A glutamate on one helix of the F-box protein At1g70590, from Pentapetalae, offers a binder both a negative charge to pair with and a short hydrocarbon stem to lean on. Around it lie leucines, alanines and other charged residues. Here a 123-residue nanobody is edited against this site.

The target, possibly a single domain of the protein: MLFLKWGKRFKHGRGGVKANVDKALDSFLKGAALGSTLAMVDAGLLYWELGNQDEAIVLYLKAAELGDPSGQCNLGISYLQGSPF

The starting nanobody: QVQLQESGGGLVQAGGSLRLSCAASGQTFDIFSMGWFRQAPGKEREFVALITLGGSRTYYADSVQGRFTISRDNAETTVYLQMNSLKPEDTAVYYCAASTLLRTTNPEEYDYWGQGTQVTVSS

Computed backbone of the complex, before any changes:
């Protein structure tokens, strides 16, 4: 899916683009809005790194609800790091 | 894709209260920040309130701060706007909108819109 691919390019500065976390997040969130659970997890990881941990957990929970094992794994990591959720 | 439908508008006397609802459909409601906008005759559509995905943060236009409260219920896929201490200048069509951005007051950055509900505040 194009949004997930572009999100990863912006996150890592690959494919002839400069790294840009805001563009990465925008790309992942657009993929998430289309139902991509991988994009939900990747957006959640960026939110977590940016300090928006409540938002990250929402995305992990939604990915998990839709059956993505990575959503469950990232929820578990969130609990170990002391997130109130 | 998200579809939005507002309800709860009507005629109310100044000083009164109304509660607007925005029913959403689609599997991805939870991941949007949700906002309310309003448009009075002859004016541009203006930001009223936003609630982030997860519901942890809310933001309000200065003109409604302290009088309006936005909330969301993800289990019911609904966003609410509680409007208290209404004034004639609050008269407008109110729109519910969804954005993938965490926070924005710019209508062009909202991807999905409802059809609007009329609120009329009489003096």
């Amino acid at each position: 899916m194009l949004f997930l691919k572009w999100g990863k390019r912006f996150k890592h500065g690959r494919g002839g683009v400069k790294a840009n976390v805001d563009k990465a997040l925008d790309s992942f969130l657009k993929g998430a809005a289309l139902g991509s659970t991988l994009a939900m997890v990747d957006a959640g990881l960026l939110y977590w790194e940016l300090g928006n941990q409540d938002e990250a957990i929402v995305l992990y929970l939604k990915a998990a609800e839709l059956g993505d094992p990575s959503g469950q794994c990232n929820l578990g990591i969130s609990y170990l790091q002391g997130s109130p959720f | 894709q998200v579809q939005l439908q507002e309800s709860g508008g009507g005629l109310v006397q100044a000083g009164g209260s109304l509660r607007l609802s925005c029913a959403a459909s689609g599997q991805t409601f939870d991941i949007f920040s949700m906002g309310w906008f309003r448009q009075a005759p002859g004016k541009e559509r203006e930001f009223v309130a936003l609630i982030t995905l997860g519901g942890s943060r809310t933001y309000y236009a200065d003109s409604v701060q302290g009088r309006f409260t936005i909330s969301r219920d993800n289990a019911e896929t609904t966003v609410y706007l509680q409007m208290n201490s209404l004034k004639p200048e609050d008269t407008a069509v109110y729109y519910c909108a969804a954005s993938t951005l965490l926070r924005t007051t710019n209508p062009e950055e909202y991807d999905y819109w409802g059809q609007g509900t009329q609120v009329t505040v009489s003096s």

Every structure and binding effect below comes from computation, and none has been measured. Numbering runs sequentially along each chain, without antibody conventions.

At the start, the binder's CDR2 loop meets that glutamate, Glu55, through Leu53, Ser56 and Arg57. CDR1 lies against target Ala32, Ala33, Leu59 and Lys62, while CDR3 reaches Leu29 and Glu55. Each step edits the binder and is compared with the reference, the best design so far.

## Step 1: Proline in CDR1

What does Ile31Pro do to the starting design? It brings a large predicted loss, with no reliable binding pose. Ile31 rests against target Ala32, Ala33, Leu59 and Lys62. Proline has less reach and constrains the backbone, and either could disturb that fit.

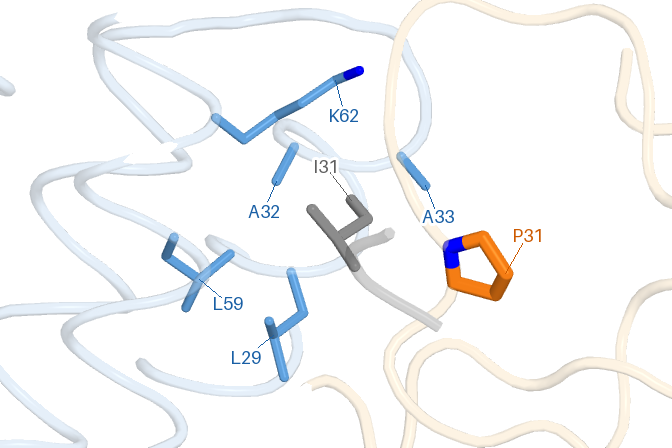
Ile31Pro is laid onto the earlier pose, with the old side chain gray, the new one orange, and target residues including Ala32, Ala33 and Leu59 blue. These views use one predicted model apiece and draw its polar contacts as dashes; only those that persist from model to model count as bonds in the text.

## Step 2: Positions 56 and 100

How do Ser56Thr and Thr100Leu fare together? They score above the reference, and both are carried forward. In CDR2, Thr56 keeps the serine's contact with target Asp54 and its hydrogen bond to Glu55. In CDR3, Thr100 touched only target Leu29, whereas the longer, nonpolar Leu100 also reaches Lys30 and Ala33. Binder Ile31 loses touch with Lys62. The wider packing at 100 is a plausible cause, though the edits are not tested separately.

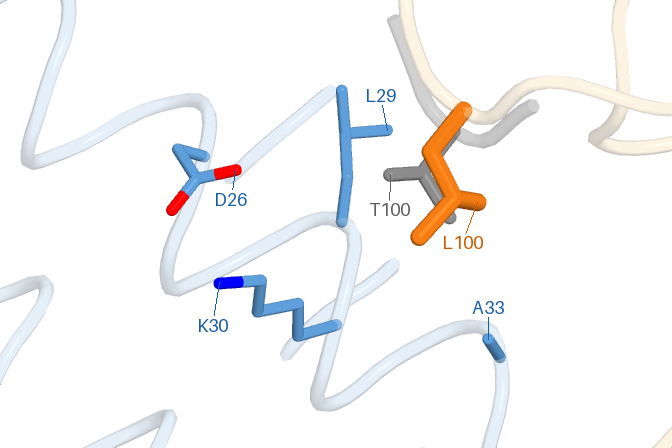
Thr100Leu is shown with target Leu29, Lys30 and Ala33.

## Step 3: A ring and two serines

What follows from Leu53Phe, Thr56Ser and Leu100Ser? The design scores far below the reference and has no dependable pose. Binder Leu53 fits against target Glu55, Val58 and Leu59, where a rigid ring may be awkward. Serine at 100 offers little to the patch that leucine covered, while serine at 56 restores the starting residue. Their shares of the loss are unknown.

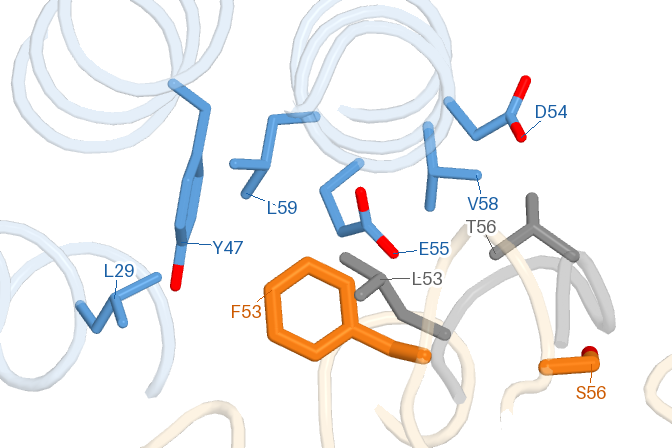
Leu53Phe and Thr56Ser appear beside target Asp54, Glu55, Val58 and Leu59.

## Step 4: Positions 30, 31 and 54

Is there room for Asp30Gln, Ile31Trp and Gly54Tyr? The predicted loss is large, and the binder's placement becomes uncertain. Glutamine cannot make Asp30's salt bridge to target Lys62. The rings replace an isoleucine already against the target and a glycine that grazes target Val58, so crowding is another possibility.

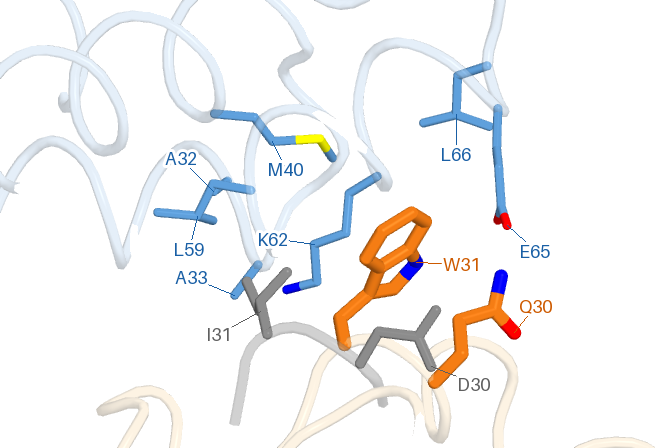
Ile31Trp and Asp30Gln are drawn with target Ala33, Leu59, Lys62 and Glu65.

## Step 5: A charge at 31

How does the site respond to Ile31Glu? This edit scores far below the reference, leaving no trustworthy pose. The isoleucine's partners, target Ala32, Ala33 and Leu59, are all nonpolar. A carboxylate among them would probably give up water with little in return, even with target Lys62 nearby.

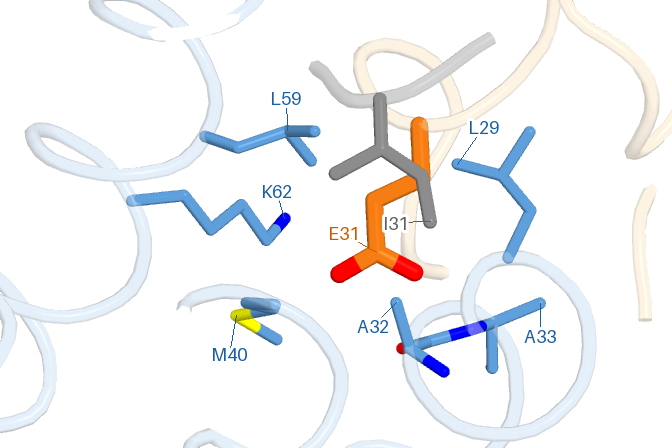
Ile31Glu is shown among target Ala32, Ala33, Leu59 and Lys62.

## Step 6: An isomer at 100

Does moving a branch, with Leu100Ile, matter? The design scores about level with the reference, which stays in place. Ile100 keeps target Leu29 and Lys30 but lets go of Ala33. Elsewhere, binder Ile31 trades Ala33 for Lys62, and binder Leu102 picks up Tyr47. Either branched hydrocarbon seems to suit position 100.

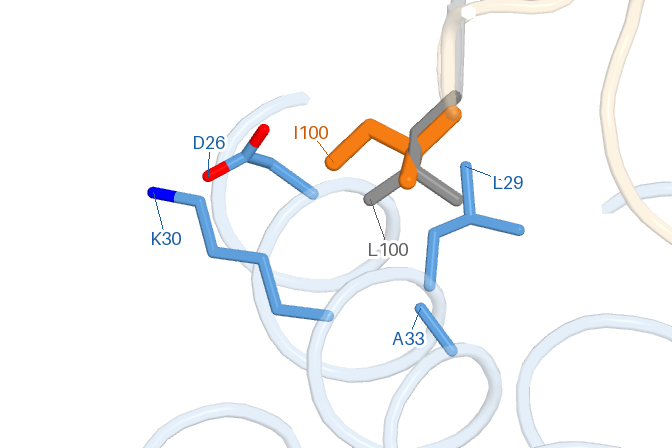
Leu100Ile is drawn against target Leu29, Lys30 and Ala33.

## Step 7: An aromatic in each loop

What comes of Asp30Trp, Gly54Trp and Leu100Tyr? A large predicted loss follows, and no pose can be trusted. The edits remove the salt bridge to target Lys62, add bulk near Val58, and replace the leucine lying on Leu29, Lys30 and Ala33. Rings can bury much surface, but need space that may be lacking at any of these places.

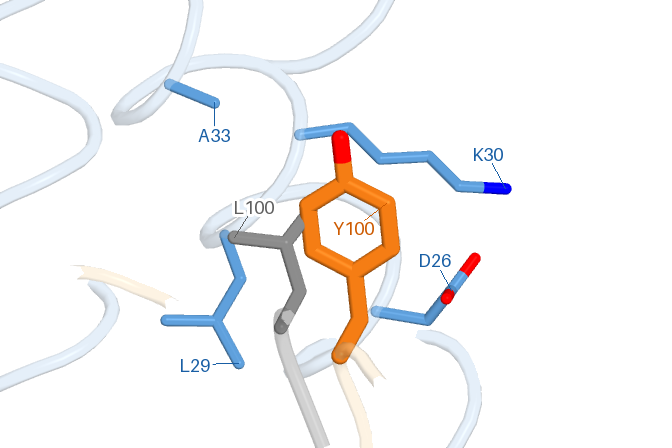
Leu100Tyr appears with target Leu29, Lys30 and Ala33.

## Step 8: Tryptophan at 28

Where does Thr28Trp, in CDR1, leave the design? It scores far below the reference. Trp28 retains the threonine's packing on target Ala33 and the hydrogen bond to its backbone, and adds Gly35, Met40, Lys62 and Leu66. Binder Leu102 also gains Tyr47 and Asn52.

However, binder Gln27 loses its backbone hydrogen bond to Lys62, and Phe32 leaves Ala33. The ring may displace CDR1 at a cost that neither the new contacts nor Asp30's move away from the like-charged target Glu65 repays. More contacts need not mean a better design.

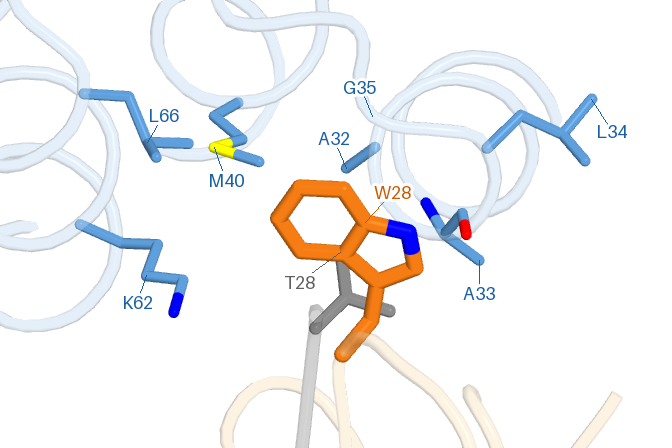
Thr28Trp is shown with target Ala33, Gly35, Met40, Lys62 and Leu66.

## Step 9: Positions 31, 32 and 54

What happens with Ile31Thr, Phe32Trp and Gly54Phe? The result is a large predicted loss without a settled pose. Threonine brings a hydroxyl to the nonpolar patch around target Ala32 and Leu59, tryptophan enlarges the ring on Ala33, and phenylalanine adds bulk near Val58. Any of these could be responsible.

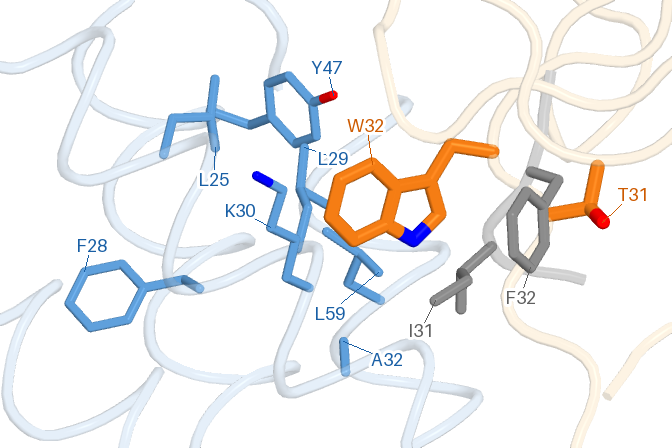
Ile31Thr and Phe32Trp are laid onto the earlier pose near target Leu29, Ala32 and Leu59.

## Step 10: One carbon fewer at 31

What is the effect of Ile31Val? It gives a predicted gain and joins the reference. Val31 stays on target Ala32 and Leu59 while releasing Ala33, so added contact does not explain the result. Unlike proline or glutamate, valine preserves isoleucine's branched, nonpolar character, and its smaller size may let the loop sit more comfortably.

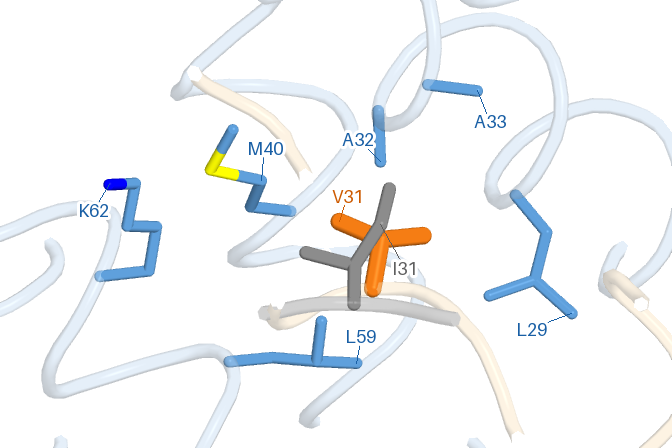
Ile31Val is drawn beside target Ala32, Ala33 and Leu59.

## Step 11: Positions 30, 52 and 102

How does the reference take Asp30Tyr, Thr52Ile and Leu102Trp? The variant falls far below it, with no credible pose. Tyrosine removes the negative charge beside target Lys62. Isoleucine cannot supply the hydrogen bond that Thr52, in CDR2, now makes to target Glu55, and tryptophan may crowd that same glutamate where Leu102 rested. No single cause can be picked out.

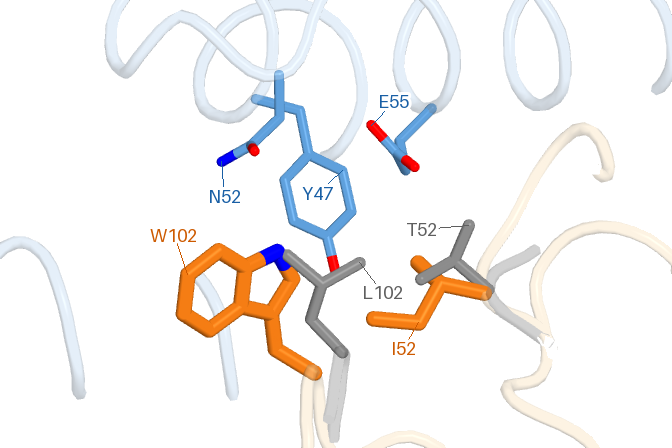
Leu102Trp and Thr52Ile are placed on the earlier pose with target Tyr47, Asn52 and Glu55.

## Step 12: A ring and two charges

What do Leu53Phe, Leu100Arg and Pro107Glu bring? They bring a large predicted loss and an unresolved pose. Binder Leu53 now sits against target Tyr47, Glu55 and Leu59, where a ring may fit poorly. Arginine at 100 places positive charge near target Lys30. Pro107 has no lasting contact with the target, but could help shape CDR3. These explanations remain entangled.

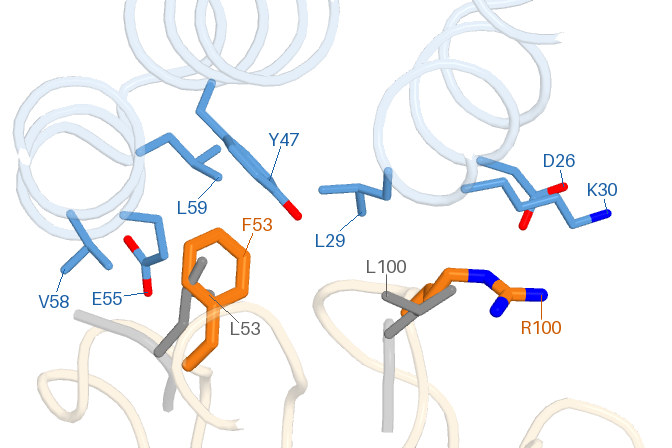
Leu53Phe and Leu100Arg appear with target Leu29, Lys30, Tyr47, Glu55 and Leu59.

## Step 13: Around the glutamate

How do Thr52Ala, Gly54Ala and Arg57Lys compare, all within CDR2? Together they score above the reference, and all are kept. Ala52 gives up the hydrogen bond to target Glu55 and only brushes it. Ala54 rests on target Asp54 and Glu55, which glycine hardly reached. Lys57 loses arginine's hydrogen bond to target Asn52, but keeps the salt bridge to Glu55 and also packs against it.

A closer fit around the glutamate may outweigh the lost hydrogen bonds, though no edit can be credited alone.

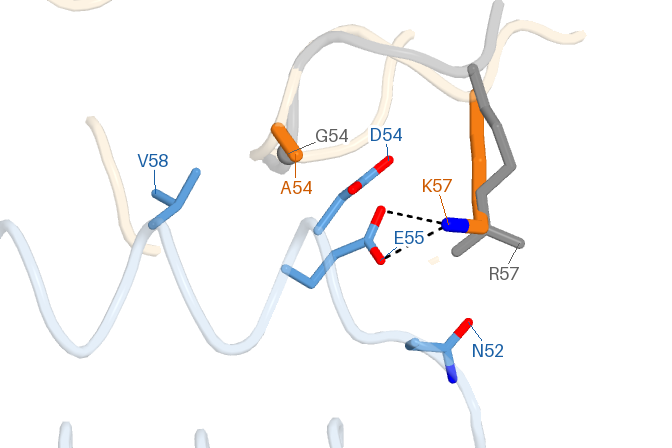
Arg57Lys and Gly54Ala are shown with target Asn52, Asp54 and Glu55.

## Step 14: Alanine at 30

Binder Asp30 lies near the like-charged target Glu65, so what does Asp30Ala do? The answer is a predicted loss. Alanine removes that repulsion but only skims target Val58, Leu59 and Lys62, whereas aspartate packed on Lys62. Binder Leu102 also loses target Asn52. Contact with the lysine appears to be worth the unfavorable neighbor.

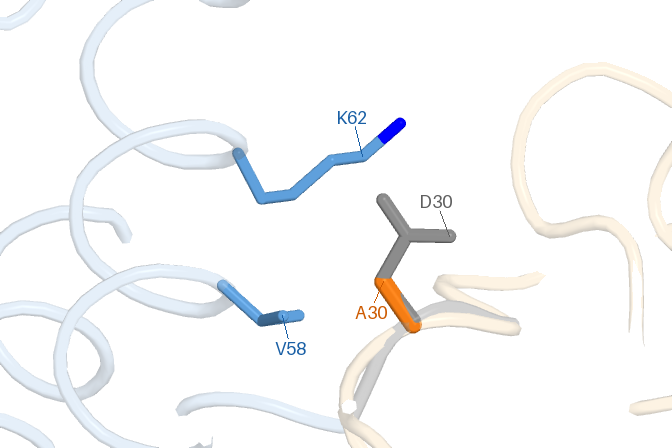
Asp30Ala is drawn with target Val58 and Lys62.

## Step 15: Positions 31, 100 and 103

What becomes of the design with Val31Thr, Leu100Arg and Arg103Phe? It scores far below the reference, and its pose is undetermined. Threonine matches valine's shape but adds polarity against target Ala32. Arginine replaces the leucine on target Leu29 and Lys30, while Arg103 in CDR3 had no persistent target contact to lose. Polar groups on nonpolar surfaces are a plausible but unisolated cause.

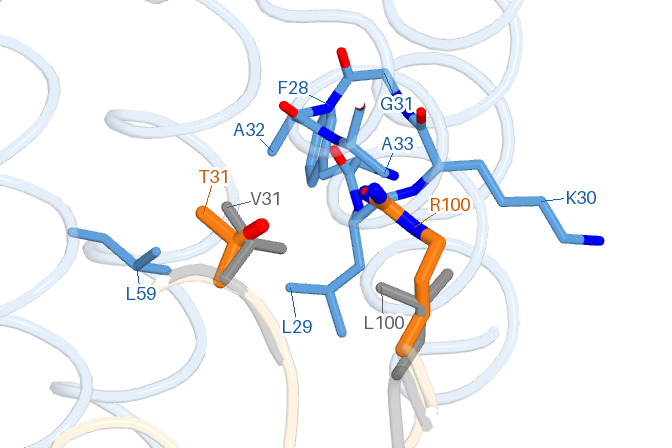
Leu100Arg and Val31Thr are laid onto the earlier pose beside target Leu29, Lys30 and Ala32.

## Step 16: Lysine at 54

What does Ala54Lys achieve next to target Asp54 and Glu55? It produces a large predicted loss, with no convincing pose. The charges look complementary, but the alanine already lies directly against both acids. A long side chain may have nowhere to go, which would also fit the losses in steps that included aromatic residues here.

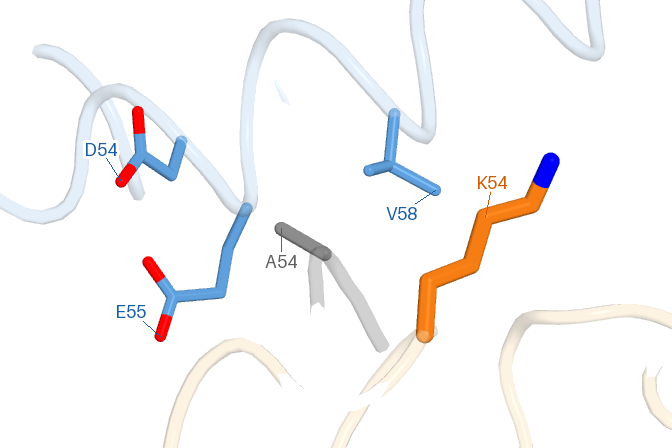
Ala54Lys is shown beside target Asp54, Glu55 and Val58.

## Step 17: Serine at 32

How much changes with Phe32Ser? The design drops far below the reference and lacks a reliable pose. Binder Phe32 touches only target Ala33, a modest contact for so large an effect. Its ring may also support the binder's own loops, a job that a small polar serine would do poorly.

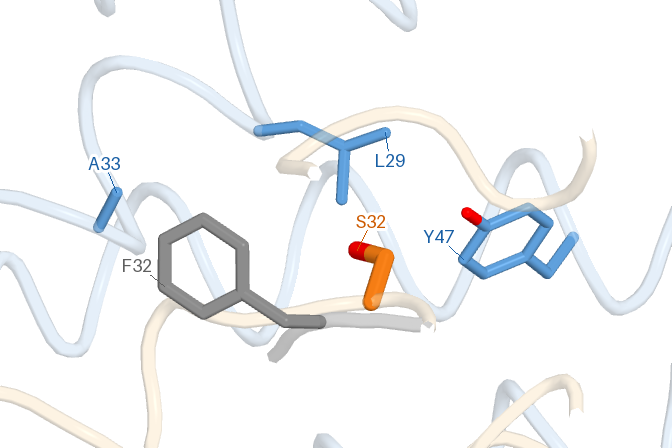
Phe32Ser is placed on the earlier pose with target Leu29, Ala33 and Tyr47.

## Step 18: Threonine at 102

How does Leu102Thr fare in CDR3? It scores below the reference. Leucine spans target Tyr47, Asn52 and Glu55, while the shorter threonine keeps only Tyr47. The reduced reach probably accounts for the predicted loss, and the hydroxyl finds no hydrogen bond to the target in exchange.

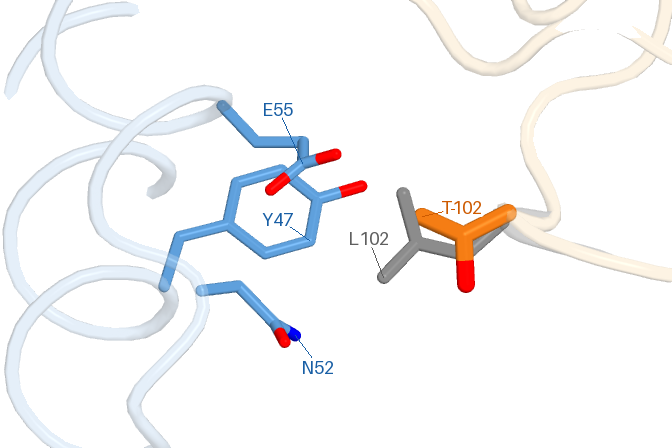
Leu102Thr appears with target Tyr47, Asn52 and Glu55.

## Step 19: Histidine at 102

What about Leu102His? Here the predicted loss is large. His102 leaves target Tyr47, Asn52 and Glu55 to hydrogen-bond with Asp22 and Asp26 and pack on Asp22 and Leu25. Binder Leu101 gains Asp26 and Val31 gains Ala33, but Leu53 loses Leu59 and Leu100 loses Leu29. The binder seems to shift, exchanging nonpolar packing for polar contacts that do not compensate.

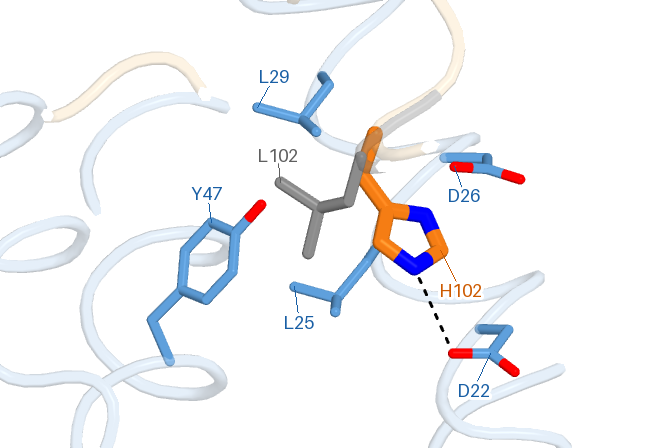
Leu102His is shown with the old binder laid onto the new pose, near target Asp22, Leu25, Asp26 and Tyr47.

## The resulting design

The best design is the reference from step 13, carrying Ile31Val, Thr52Ala, Gly54Ala, Ser56Thr, Arg57Lys and Thr100Leu. It scores far above the start, and its predicted interface is held with moderate confidence.

Its sequence: QVQLQESGGGLVQAGGSLRLSCAASGQTFDVFSMGWFRQAPGKEREFVALIALAGTKTYYADSVQGRFTISRDNAETTVYLQMNSLKPEDTAVYYCAASLLLRTTNPEEYDYWGQGTQVTVSS

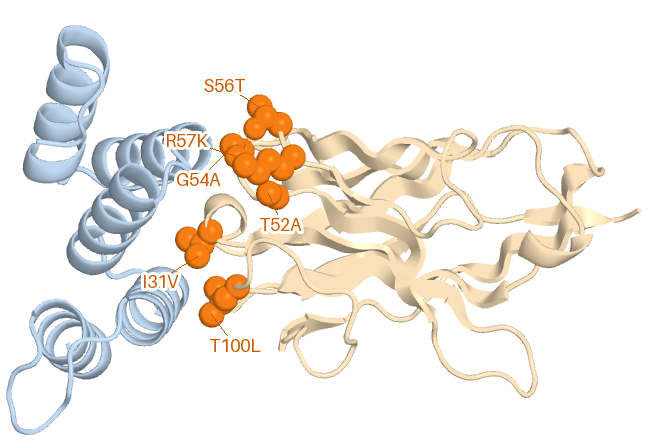
The whole complex shows the target in pale blue, the binder in pale orange, and side chains that differ from the start as orange spheres.

## What this target wants

The predictions favor compact, branched hydrocarbons: valine at binder position 31 against target Ala32, leucine or isoleucine at 100 on Leu29 and Lys30, and leucine at 102 across Tyr47, Asn52 and Glu55. Leu53 also covers Tyr47, Glu55 and Leu59, though it is only ever replaced alongside other edits.

Around target Asp54 and Glu55, they favor a combination of alanines at 52 and 54, a hydrogen-bonding threonine at 56, and lysine at 57 for the salt bridge. In CDR1, they favor keeping Thr28 and Phe32 on target Ala33, and Asp30 and the Gln27 backbone hydrogen bond at Lys62.

They disfavor proline or glutamate at 31, tryptophan at 28, alanine at 30, serine at 32, lysine at 54, and threonine or histidine at 102. Every step that introduces an aromatic ring scores far below its reference, although most include other edits. On this surface, the models favor a close fit from modest side chains over added bulk.